# Reading a Helical Surface: Mutations in a Minibinder Against a Cyclic Nucleotide-Binding Domain

The surface this binder covers is built almost entirely from target helices. Its middle is greasy, lined with leucine, isoleucine, valine, methionine and phenylalanine side chains, while arginines, an aspartate and a glutamine sit among and around them. A partner therefore meets two kinds of demand at once: oily contact in some places, charge or hydrogen bonding in others.

The target is a cyclic nucleotide-binding domain-containing protein from Chloroflexota, and the sequence used may be one domain of it. The binder is a 63-residue minibinder with three helices. Nothing here is measured: the structures are modelled, and each effect on binding is a computed judgement, drawn from how a structure prediction model rates the interface.

Target sequence: MSNQVRVFESSTDGENIAAGHVIFSQGDHGDKMYAVQSGEVDILFNGKVVETVGEGGIFGEMAIIDEAPRSAGAVARTDCKIVPVDQKRFLYMVQNTPFFAISVMRVISQRVRKLDRLSYESEQK

Starting design: MMSEEEYEEISEYFKEIVKEATPKEKKYIKKFLETLLSLLEGEDDEPSMLFKKILEEALKKMQ

Backbone model:
Amino acid sequence: MSNQVRVFESSTDGENIAAGHVIFSQGDHGDKMYAVQSGEVDILFNGKVVETVGEGGIFGEMAIIDEAPRSAGAVARTDCKIVPVDQKRFLYMVQNTPFFAISVMRVISQRVRKLDRLSYESEQK
Amino acid sequence: MMSEEEYEEISEYFKEIVKEATPKEKKYIKKFLETLLSLLEGEDDEPSMLFKKILEEALKKMQ
Repeated sequence: MSNQVRVFESSTDGENIAAGHVIFSQGDHGDKMYAVQSGEVDILFNGKVVETVGEGGIFGEMAIIDEAPRSAGAVARTDCKIVPVDQKRFLYMVQNTPFFAISVMRVISQRVRKLDRLSYESEQK
Repeated sequence: MMSEEEYEEISEYFKEIVKEATPKEKKYIKKFLETLLSLLEGEDDEPSMLFKKILEEALKKMQ
């Protein structure tokens, strides 16, 4: 299964974000995840870019499962177009495309593993 | 409408993710599954009911 999420290809409510714009910071309060329709978004943990999310990818996914502060920051690397997804929209999408839930769960799993390792390394310094 | 084949395929993907998860990942996977069940609460159409069954089975395997 591709880690790209194709359900957003035809969305008309994408938000244009200029390169360099901070979408959210680590530690912020947030209730949405985002899908990238075009461009690239950098994911930052403790000031360092740890992943770049391109077209078809998602970020901010932890907001769907809890109310904890953002575990990482997100900054537009290029001019990009992103689609906001709150819990209501997430439910709608899963009901119409159940594989979307699989895609989100895979992203959660991969990023938890990555951030856990990076947090351990940060504590050792 | 989700077919029996699609239902089983989705179920196998959830099982695979659970099988490969570290203990810390399982904490968040459990939370994800519980959140989905909560959001689907009160959704009684057949696709939603089938999906809730998949989620419940996945939670049982995380015991």

In the starting model, the binder's helix 1 lies near the target's P98, F99, I102 and R106. Helix 2 runs across the centre, where F32 meets I65, F90, A101, V104, M105 and I108. Helix 3 adds F51, against V94 and A101. At the edges, binder E16, K24 and E25 form salt bridges with target R106, D116 and R113.

Each design below changes the incumbent, the best design so far. The starting design is the first incumbent.

## L50Q

Problem: L50 is on the binder's helix 3 and has no lasting contact with the target. The mutation L50Q swaps an oily side chain for a polar one of similar size. Does the interface notice?

Solution: The predicted effect is neutral, and the incumbent stays. Q50 makes no lasting target contact either, so a change of polarity here probably has little at the interface to act on.

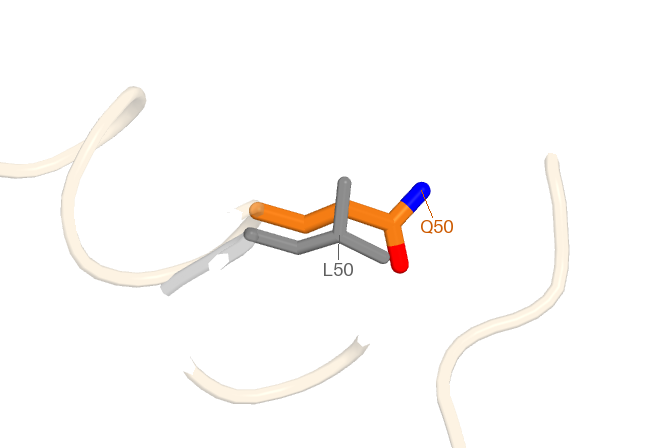
Close-up of L50Q, with the old side chain in gray and the new one in orange; target residues are blue in these views, but none is close enough to be drawn here. In every panel, a dashed line is a polar contact in that particular model; some don't hold up in repeat predictions, and the text doesn't count them.

## E25Q

Problem: E25, on helix 2, forms a salt bridge with target R113, hydrogen-bonds to S109 and rests against S109, V112 and R113. E25Q removes the negative charge but keeps nearly the same shape. How much does the charge matter?

Solution: In silico, this design performs about as well as the incumbent, which is kept. Q25 hydrogen-bonds to S109, including its backbone, and to R113, and it still touches V112. Those hydrogen bonds may make up for the lost salt bridge.

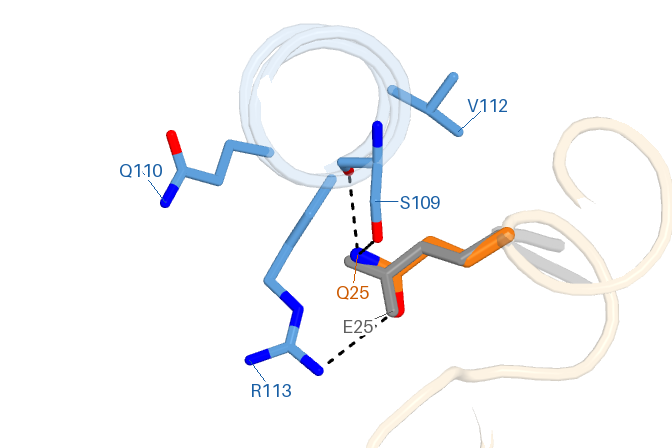
Close-up of E25Q with target residues S109, Q110, V112 and R113.

## F51M

Problem: F51, on helix 3, lies against target V94 and A101. F51M replaces a rigid aromatic ring with a flexible, unbranched chain that is still oily. Is the ring worth keeping?

Solution: The mutation outperforms the incumbent in silico, a plain predicted gain, and F51M is carried forward. M51 keeps V94, gives up A101 and reaches P98. A likely reason is that the flexible methionine adapts to this greasy spot more easily than the ring does.

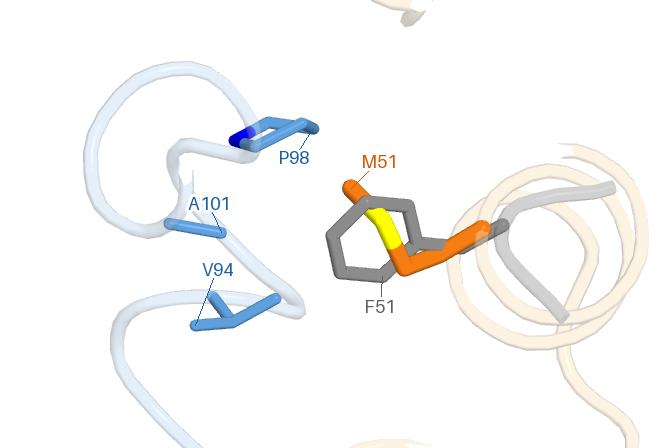
Close-up of F51M with target residues V94, P98 and A101.

## E9V, F14Q, I29F

Problem: Three mutations arrive together. On helix 1, E9 touches target F99, and F14 sits against A101, I102 and M105. On helix 2, I29 touches M105. The design makes position 9 oily, position 14 polar and position 29 aromatic. What is the net effect?

Solution: It underperforms the incumbent by a wide margin in silico, so none of the three is kept. V9 still meets F99, and F29 meets M105, I108 and S109, but Q14 only grazes I102. The loss of oily contact at position 14 is a plausible contributor, though this design cannot separate the three mutations.

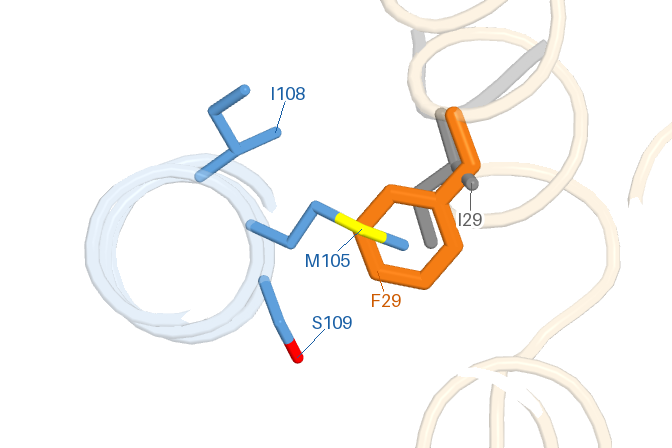
Close-up of I29F with target residues M105, I108 and S109.

## A21G

Problem: A21 sits in the loop between helices 1 and 2 and has no lasting contact with the target. A21G removes only a methyl group. Can so small a change, away from the target, matter?

Solution: There is a plain predicted loss, and A21 stays. G21 itself just brushes R113, but helix 1 shifts its contacts: Y13 loses F99, F14 loses I102 and I17 loses M105, while I29 on helix 2 gains I108. Glycine is more flexible than alanine, so the loop may hold the helices less firmly.

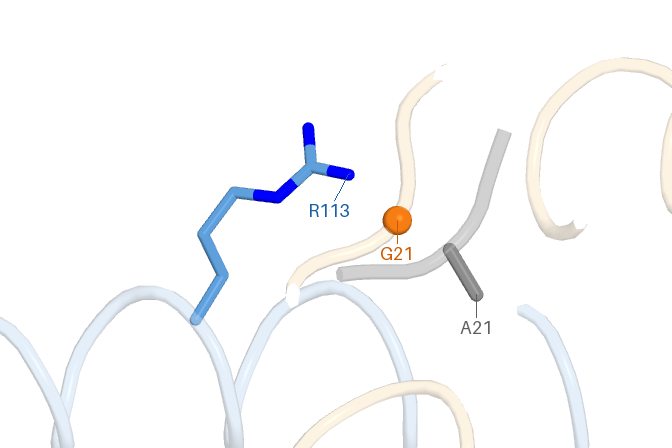
Close-up of A21G with target residue R113.

## E41K

Problem: E41 is in the loop after helix 2, with no lasting target contact. E41K reverses its charge. Does that carry to the interface?

Solution: The two designs are predicted to be about equal, and the incumbent remains. K41 finds no lasting contact with the target, which probably explains why the reversed charge makes so little difference.

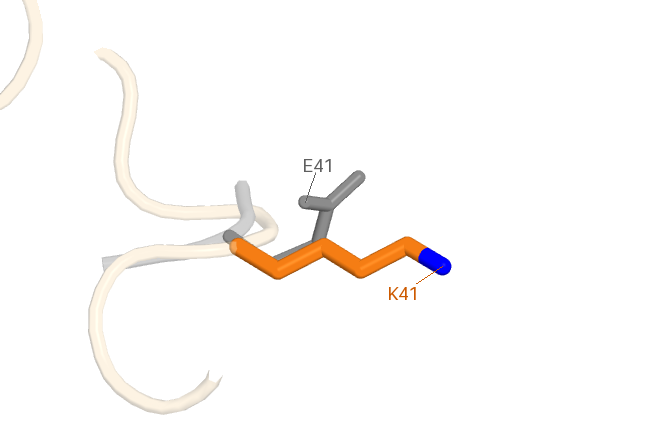
Close-up of E41K, where no target residue is close enough to be drawn.

## Y13Q

Problem: Y13, on helix 1, lies against target F99, I102 and R106. Y13Q gives up a large aromatic ring for a smaller, fully polar side chain. Which suits this mixed neighbourhood better?

Solution: The predicted effect is positive, a plain improvement, and Y13Q joins F51M in the incumbent. Q13 loses F99 but stays against I102 and forms a hydrogen bond with R106. A polar partner for the arginine may be worth more here than the ring's extra contact.

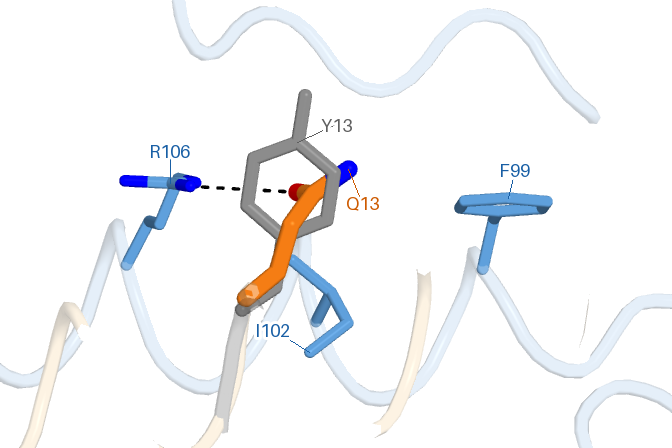
Close-up of Y13Q with target residues F99, I102 and R106.

## L36Q

Problem: L36, on helix 2, nestles against target F90 and V94. L36Q keeps a similar size but brings in a polar amide. Can this part of the surface accept it?

Solution: The design falls far behind the incumbent in silico, and L36 stays. Q36 touches F90 and L91 but no longer V94. Nearby, K24 loses V112, F32 loses V104 and L39 loses F90. The likely problem is a polar group placed among oily side chains that offer it little in return.

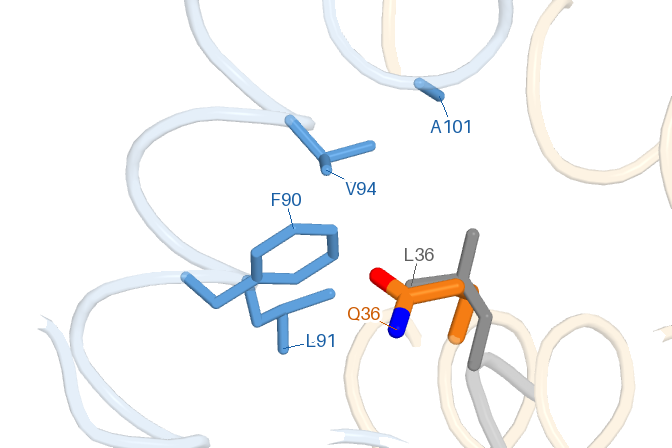
Close-up of L36Q with target residues F90, L91, V94 and A101.

## L36W

Problem: The same leucine, still against F90 and V94, now becomes tryptophan. L36W is aromatic and much larger. Does more surface mean a better fit?

Solution: No: there is a large predicted loss, and the incumbent holds. W36 meets V94 and A101 but leaves F90. L39 also loses F90, and E43 loses its hydrogen bond to Q95. Tryptophan's bulk may crowd its neighbours, although the contacts alone do not prove it.

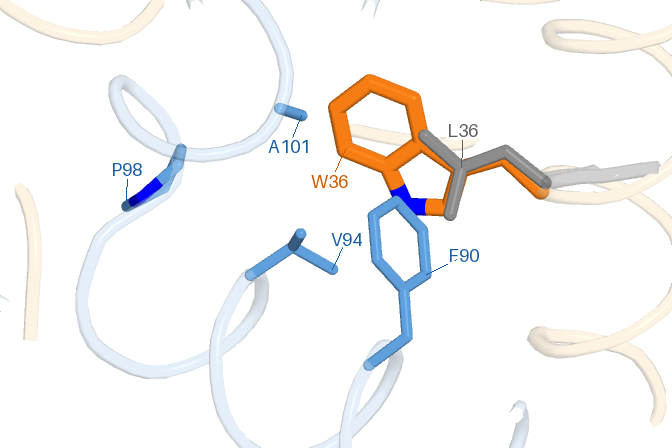
Close-up of L36W with target residues F90, V94, P98 and A101.

## L33F

Problem: L33, also on helix 2, touches target M105. L33F trades a branched oily side chain for an aromatic one. Does M105 favor either?

Solution: Neither, as far as the prediction shows; the design ranks level with the incumbent, which is retained. F33 also rests on M105, and P47 in the binder gains contact with Q95. Both side chains are oily, which may be all this position asks for.

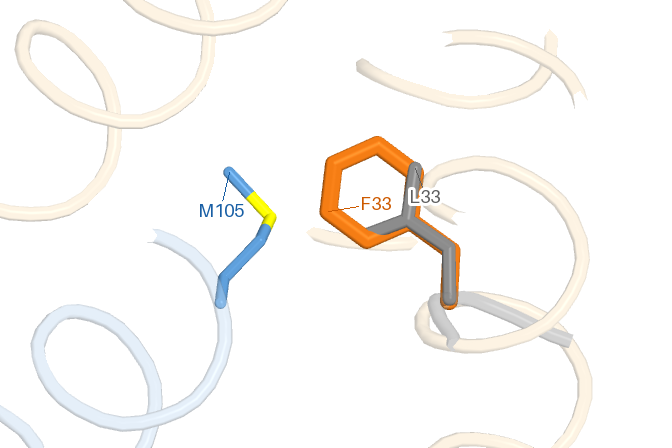
Close-up of L33F with target residue M105.

## Y28A

Problem: Y28, on helix 2, covers target M62 and V112. Y28A cuts the side chain back to a methyl group. What does losing the ring cost?

Solution: Almost nothing, by prediction: the result is about the same, and the incumbent keeps Y28. A28 has only slight contact with I65, I108 and V112, and K24 loses V112 as well. The contacts do not explain why so much can go at so little cost; perhaps the tyrosine adds little to begin with.

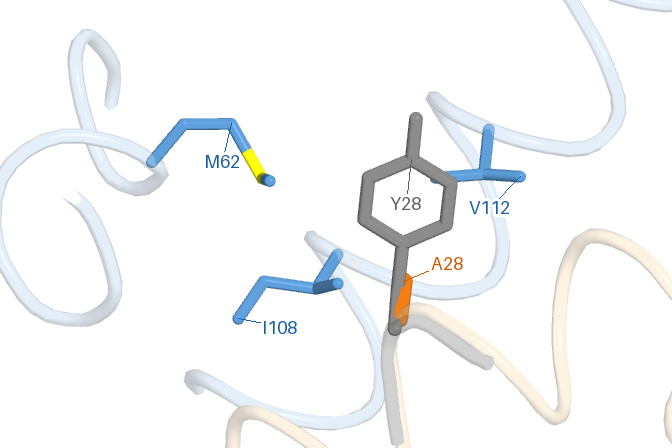
Close-up of Y28A with target residues M62, I108 and V112.

## Q13E

Problem: In the incumbent, Q13 touches target I102 and hydrogen-bonds to R106. Q13E adds a negative charge opposite that arginine. Is a salt bridge better than a hydrogen bond here?

Solution: The predicted effect is neutral, so Q13 stays. E13 keeps I102 and forms the salt bridge with R106, while L39 loses F90 elsewhere. Both side chains offer the arginine a polar partner, which may be why they rank alike.

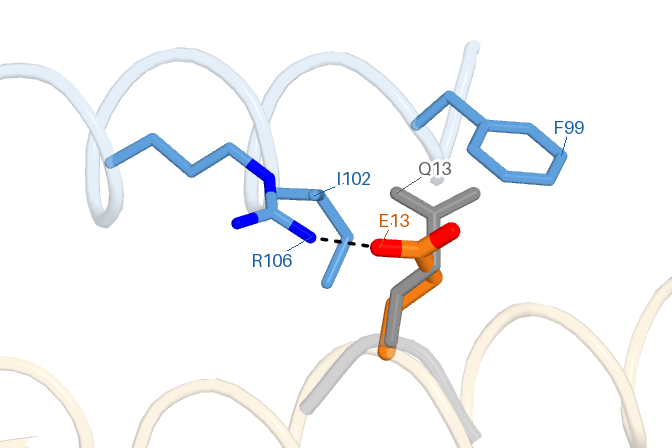
Close-up of Q13E with target residues F99, I102 and R106.

## E9F

Problem: E9, on helix 1, rests against target F99. E9F puts one aromatic ring beside another. Does it improve on a charged side chain?

Solution: In silico it neither outperforms nor underperforms the incumbent, and E9 remains. F9 touches F99 just as E9 does. With the contact unchanged, this position seems tolerant of the switch from charged to oily.

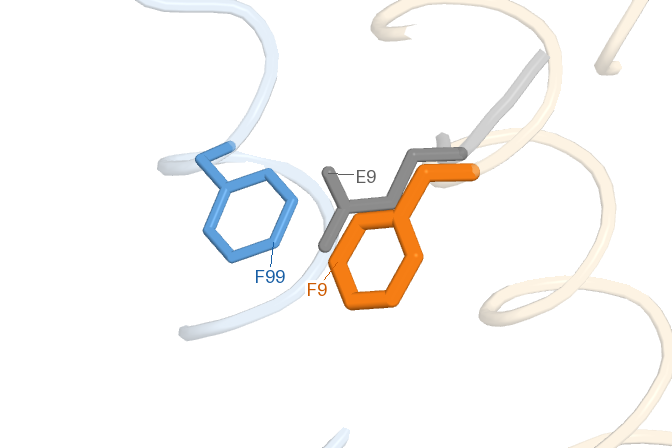
Close-up of E9F with target residue F99.

## F32N

Problem: F32 sits at the centre of helix 2 and touches target I65, F90, A101, V104, M105 and I108. F32N replaces the ring with a small polar side chain. What becomes of the centre?

Solution: A large predicted loss follows, and F32 stays. N32 still meets I65, M105 and I108 but no longer reaches F90, A101 or V104, and L39 also loses F90. A small polar group probably cannot fill or suit this oily site.

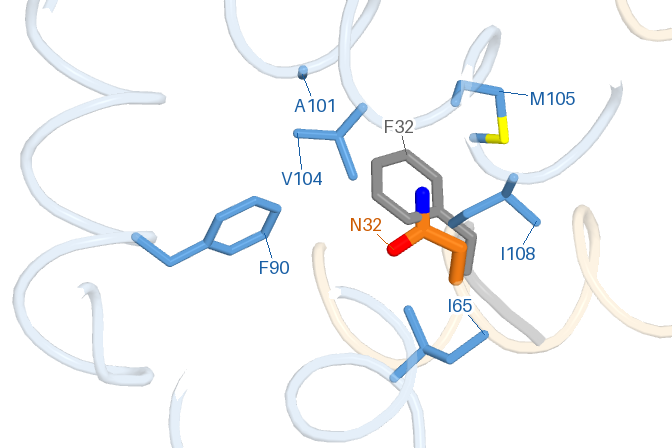
Close-up of F32N with target residues I65, F90, A101, V104, M105 and I108.

## F32T

Problem: The same phenylalanine, with the same six contacts, now becomes threonine. F32T is also small, but it carries a methyl group beside its hydroxyl. Does that partly oily character help?

Solution: The design underperforms the incumbent in silico. The loss is plain, though not as severe as with asparagine, and F32 is kept. T32 touches the same three residues as N32 did: I65, M105 and I108. Its methyl group may soften the penalty, but it is still much smaller than the ring.

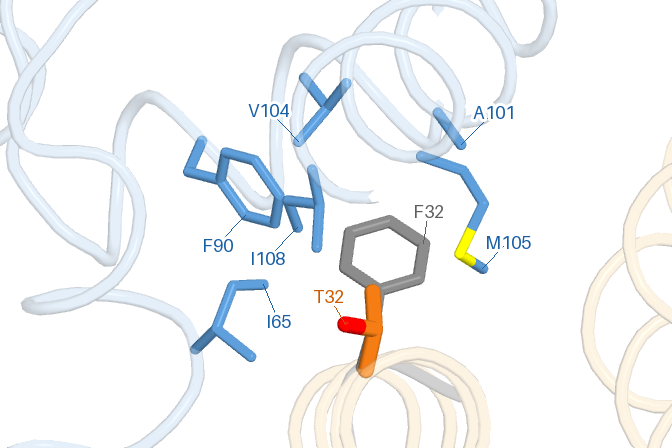
Close-up of F32T with target residues I65, F90, A101, V104, M105 and I108.

## E9H

Problem: E9 and its contact with target F99 come up again. E9H offers a smaller aromatic ring, and a more polar one than phenylalanine's. Does it hold on to F99?

Solution: It does not, yet the predicted result is about the same, and the incumbent keeps E9. H9 has no lasting target contact. Losing F99 at no clear cost suggests that this residue's own contact contributes little.

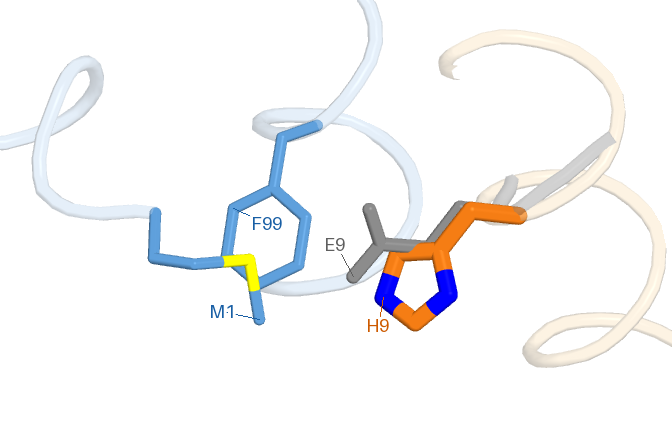
Close-up of E9H with target residues M1 and F99.

## I29L, L36Y, E43Y

Problem: Three mutations are combined. On helix 2, I29 touches target M105, and L36 touches F90 and V94. In the loop beyond, E43 touches L91 and hydrogen-bonds to Q95. The design reshapes an oily side chain at 29 and places tyrosines at 36 and 43. How does the set perform?

Solution: It outperforms the incumbent, a plain predicted gain, and all three mutations are carried forward. L29 meets M105 and I108, Y36 meets V94 and A101, and Y43 keeps L91 but not the hydrogen bond to Q95. Y28 also loses M62, and S48 loses a hydrogen bond to Q95. Added oily and aromatic contact may outweigh those losses, but the credit cannot be divided among the three. Nor do the contacts show why Y36 is accepted when W36, touching the same two residues, is not; tyrosine's smaller size is one possibility.

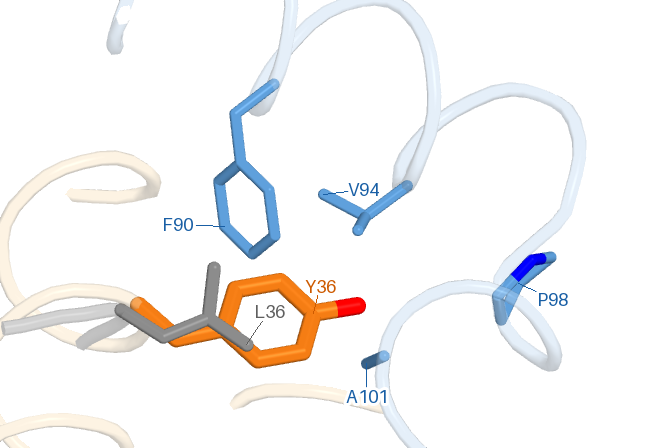
Close-up of L36Y with target residues F90, V94, P98 and A101.

## Y7R, E25R, L29N

Problem: Another three mutations come together. On helix 1, Y7 only skims target P98. On helix 2, E25 has its salt bridge with R113 and its contacts with S109 and V112, while L29 rests on M105 and I108. The design puts arginines at 7 and 25 and a polar asparagine at 29. Can the interface absorb all this?

Solution: The predicted effect is strongly negative, and the incumbent is unchanged. The model cannot place this variant reliably on the target, so there are no new contacts to read. At position 25, an arginine facing R113 would set like charges against each other, a plausible part of the trouble, but the mutations are not tested separately.

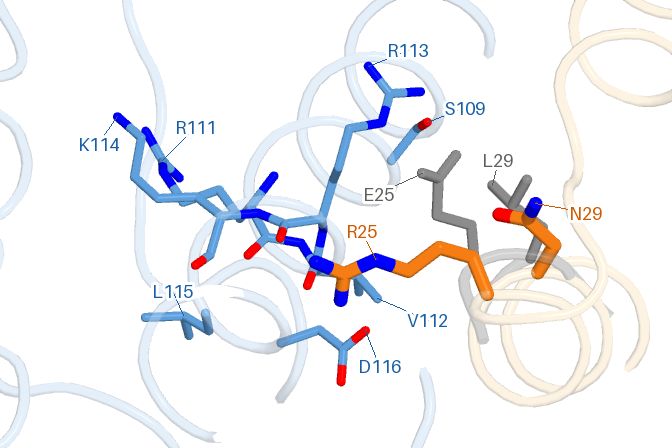
Close-up of E25R and L29N, with the variant laid onto the earlier design's pose, near target residues S109, V112, R113 and D116.

## L40A

Problem: L40, near the end of helix 2, leans on target L91. L40A shortens it to a methyl group. How much rests on this one contact?

Solution: A great deal, by prediction: the design falls far below the incumbent, and L40 stays. A40 hardly reaches L91. Y36 moves onto L91 and off A101, while on helix 1, E6 loses F99 and F14 loses A101. The smaller side chain probably leaves a gap that its neighbours do not fill well.

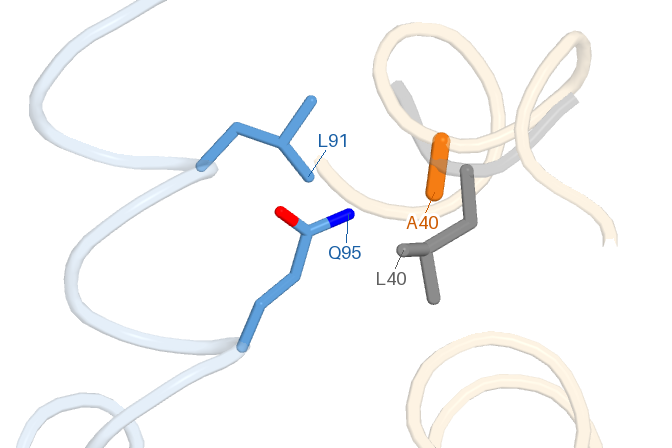
Close-up of L40A with target residues L91 and Q95.

## The resulting design

The overall best is the incumbent carrying F51M, Y13Q, I29L, L36Y and E43Y. It is predicted to outperform the starting design by a large margin, with a confidently modelled interface. Whether it binds in reality is unknown.

Final design: MMSEEEYEEISEQFKEIVKEATPKEKKYLKKFLETYLSLLEGYDDEPSMLMKKILEEALKKMQ

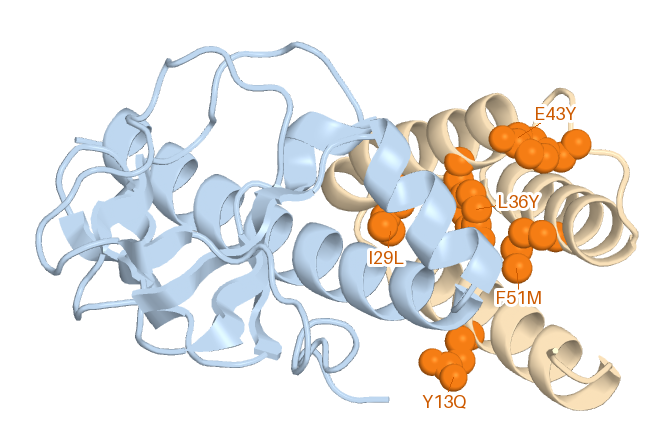
The whole final complex, with the target in pale blue, the binder in pale orange, and the side chains that differ from the start as orange spheres.

## What this target wants from a binder

The predictions favor an oily core on helix 2. Position 32 carries much of it: phenylalanine reaches deep into the patch around F90, A101 and V104, and both smaller, more polar replacements lose out. Position 40 wants leucine's bulk against L91. Position 36 accepts leucine, and also tyrosine as part of a successful set, but neither glutamine nor tryptophan. Position 33 needs only something oily against M105, judging by leucine and phenylalanine. Position 29 does well as leucine within that same set; phenylalanine and asparagine appear there only in failed combinations, so neither can be blamed alone.

On helix 3, methionine is favored over phenylalanine at 51, near P98. Tyrosine at 43, beside L91, has support only from the combined set.

Around the core, the target's arginines favor polar or negative partners. Glutamine and glutamate rank alike at 13, opposite R106, and at 25, opposite R113. Arginine at 25 is a doubtful choice, although it was tried only alongside other changes. The salt bridges from E16 to R106 and from K24 to D116 persist in the final model, but neither position was varied.

Some positions leave room for other needs. Position 9 tolerates glutamate, phenylalanine or histidine, 28 tolerates alanine, and 41 and 50 each accept the one change tried. Lack of contact is no guarantee of freedom, though: glycine at 21, in the loop between helices, brings a predicted loss.

The main things to avoid, then, are polar side chains at 32 and 36, excessive bulk at 36, a shortened side chain at 40, and extra flexibility at 21.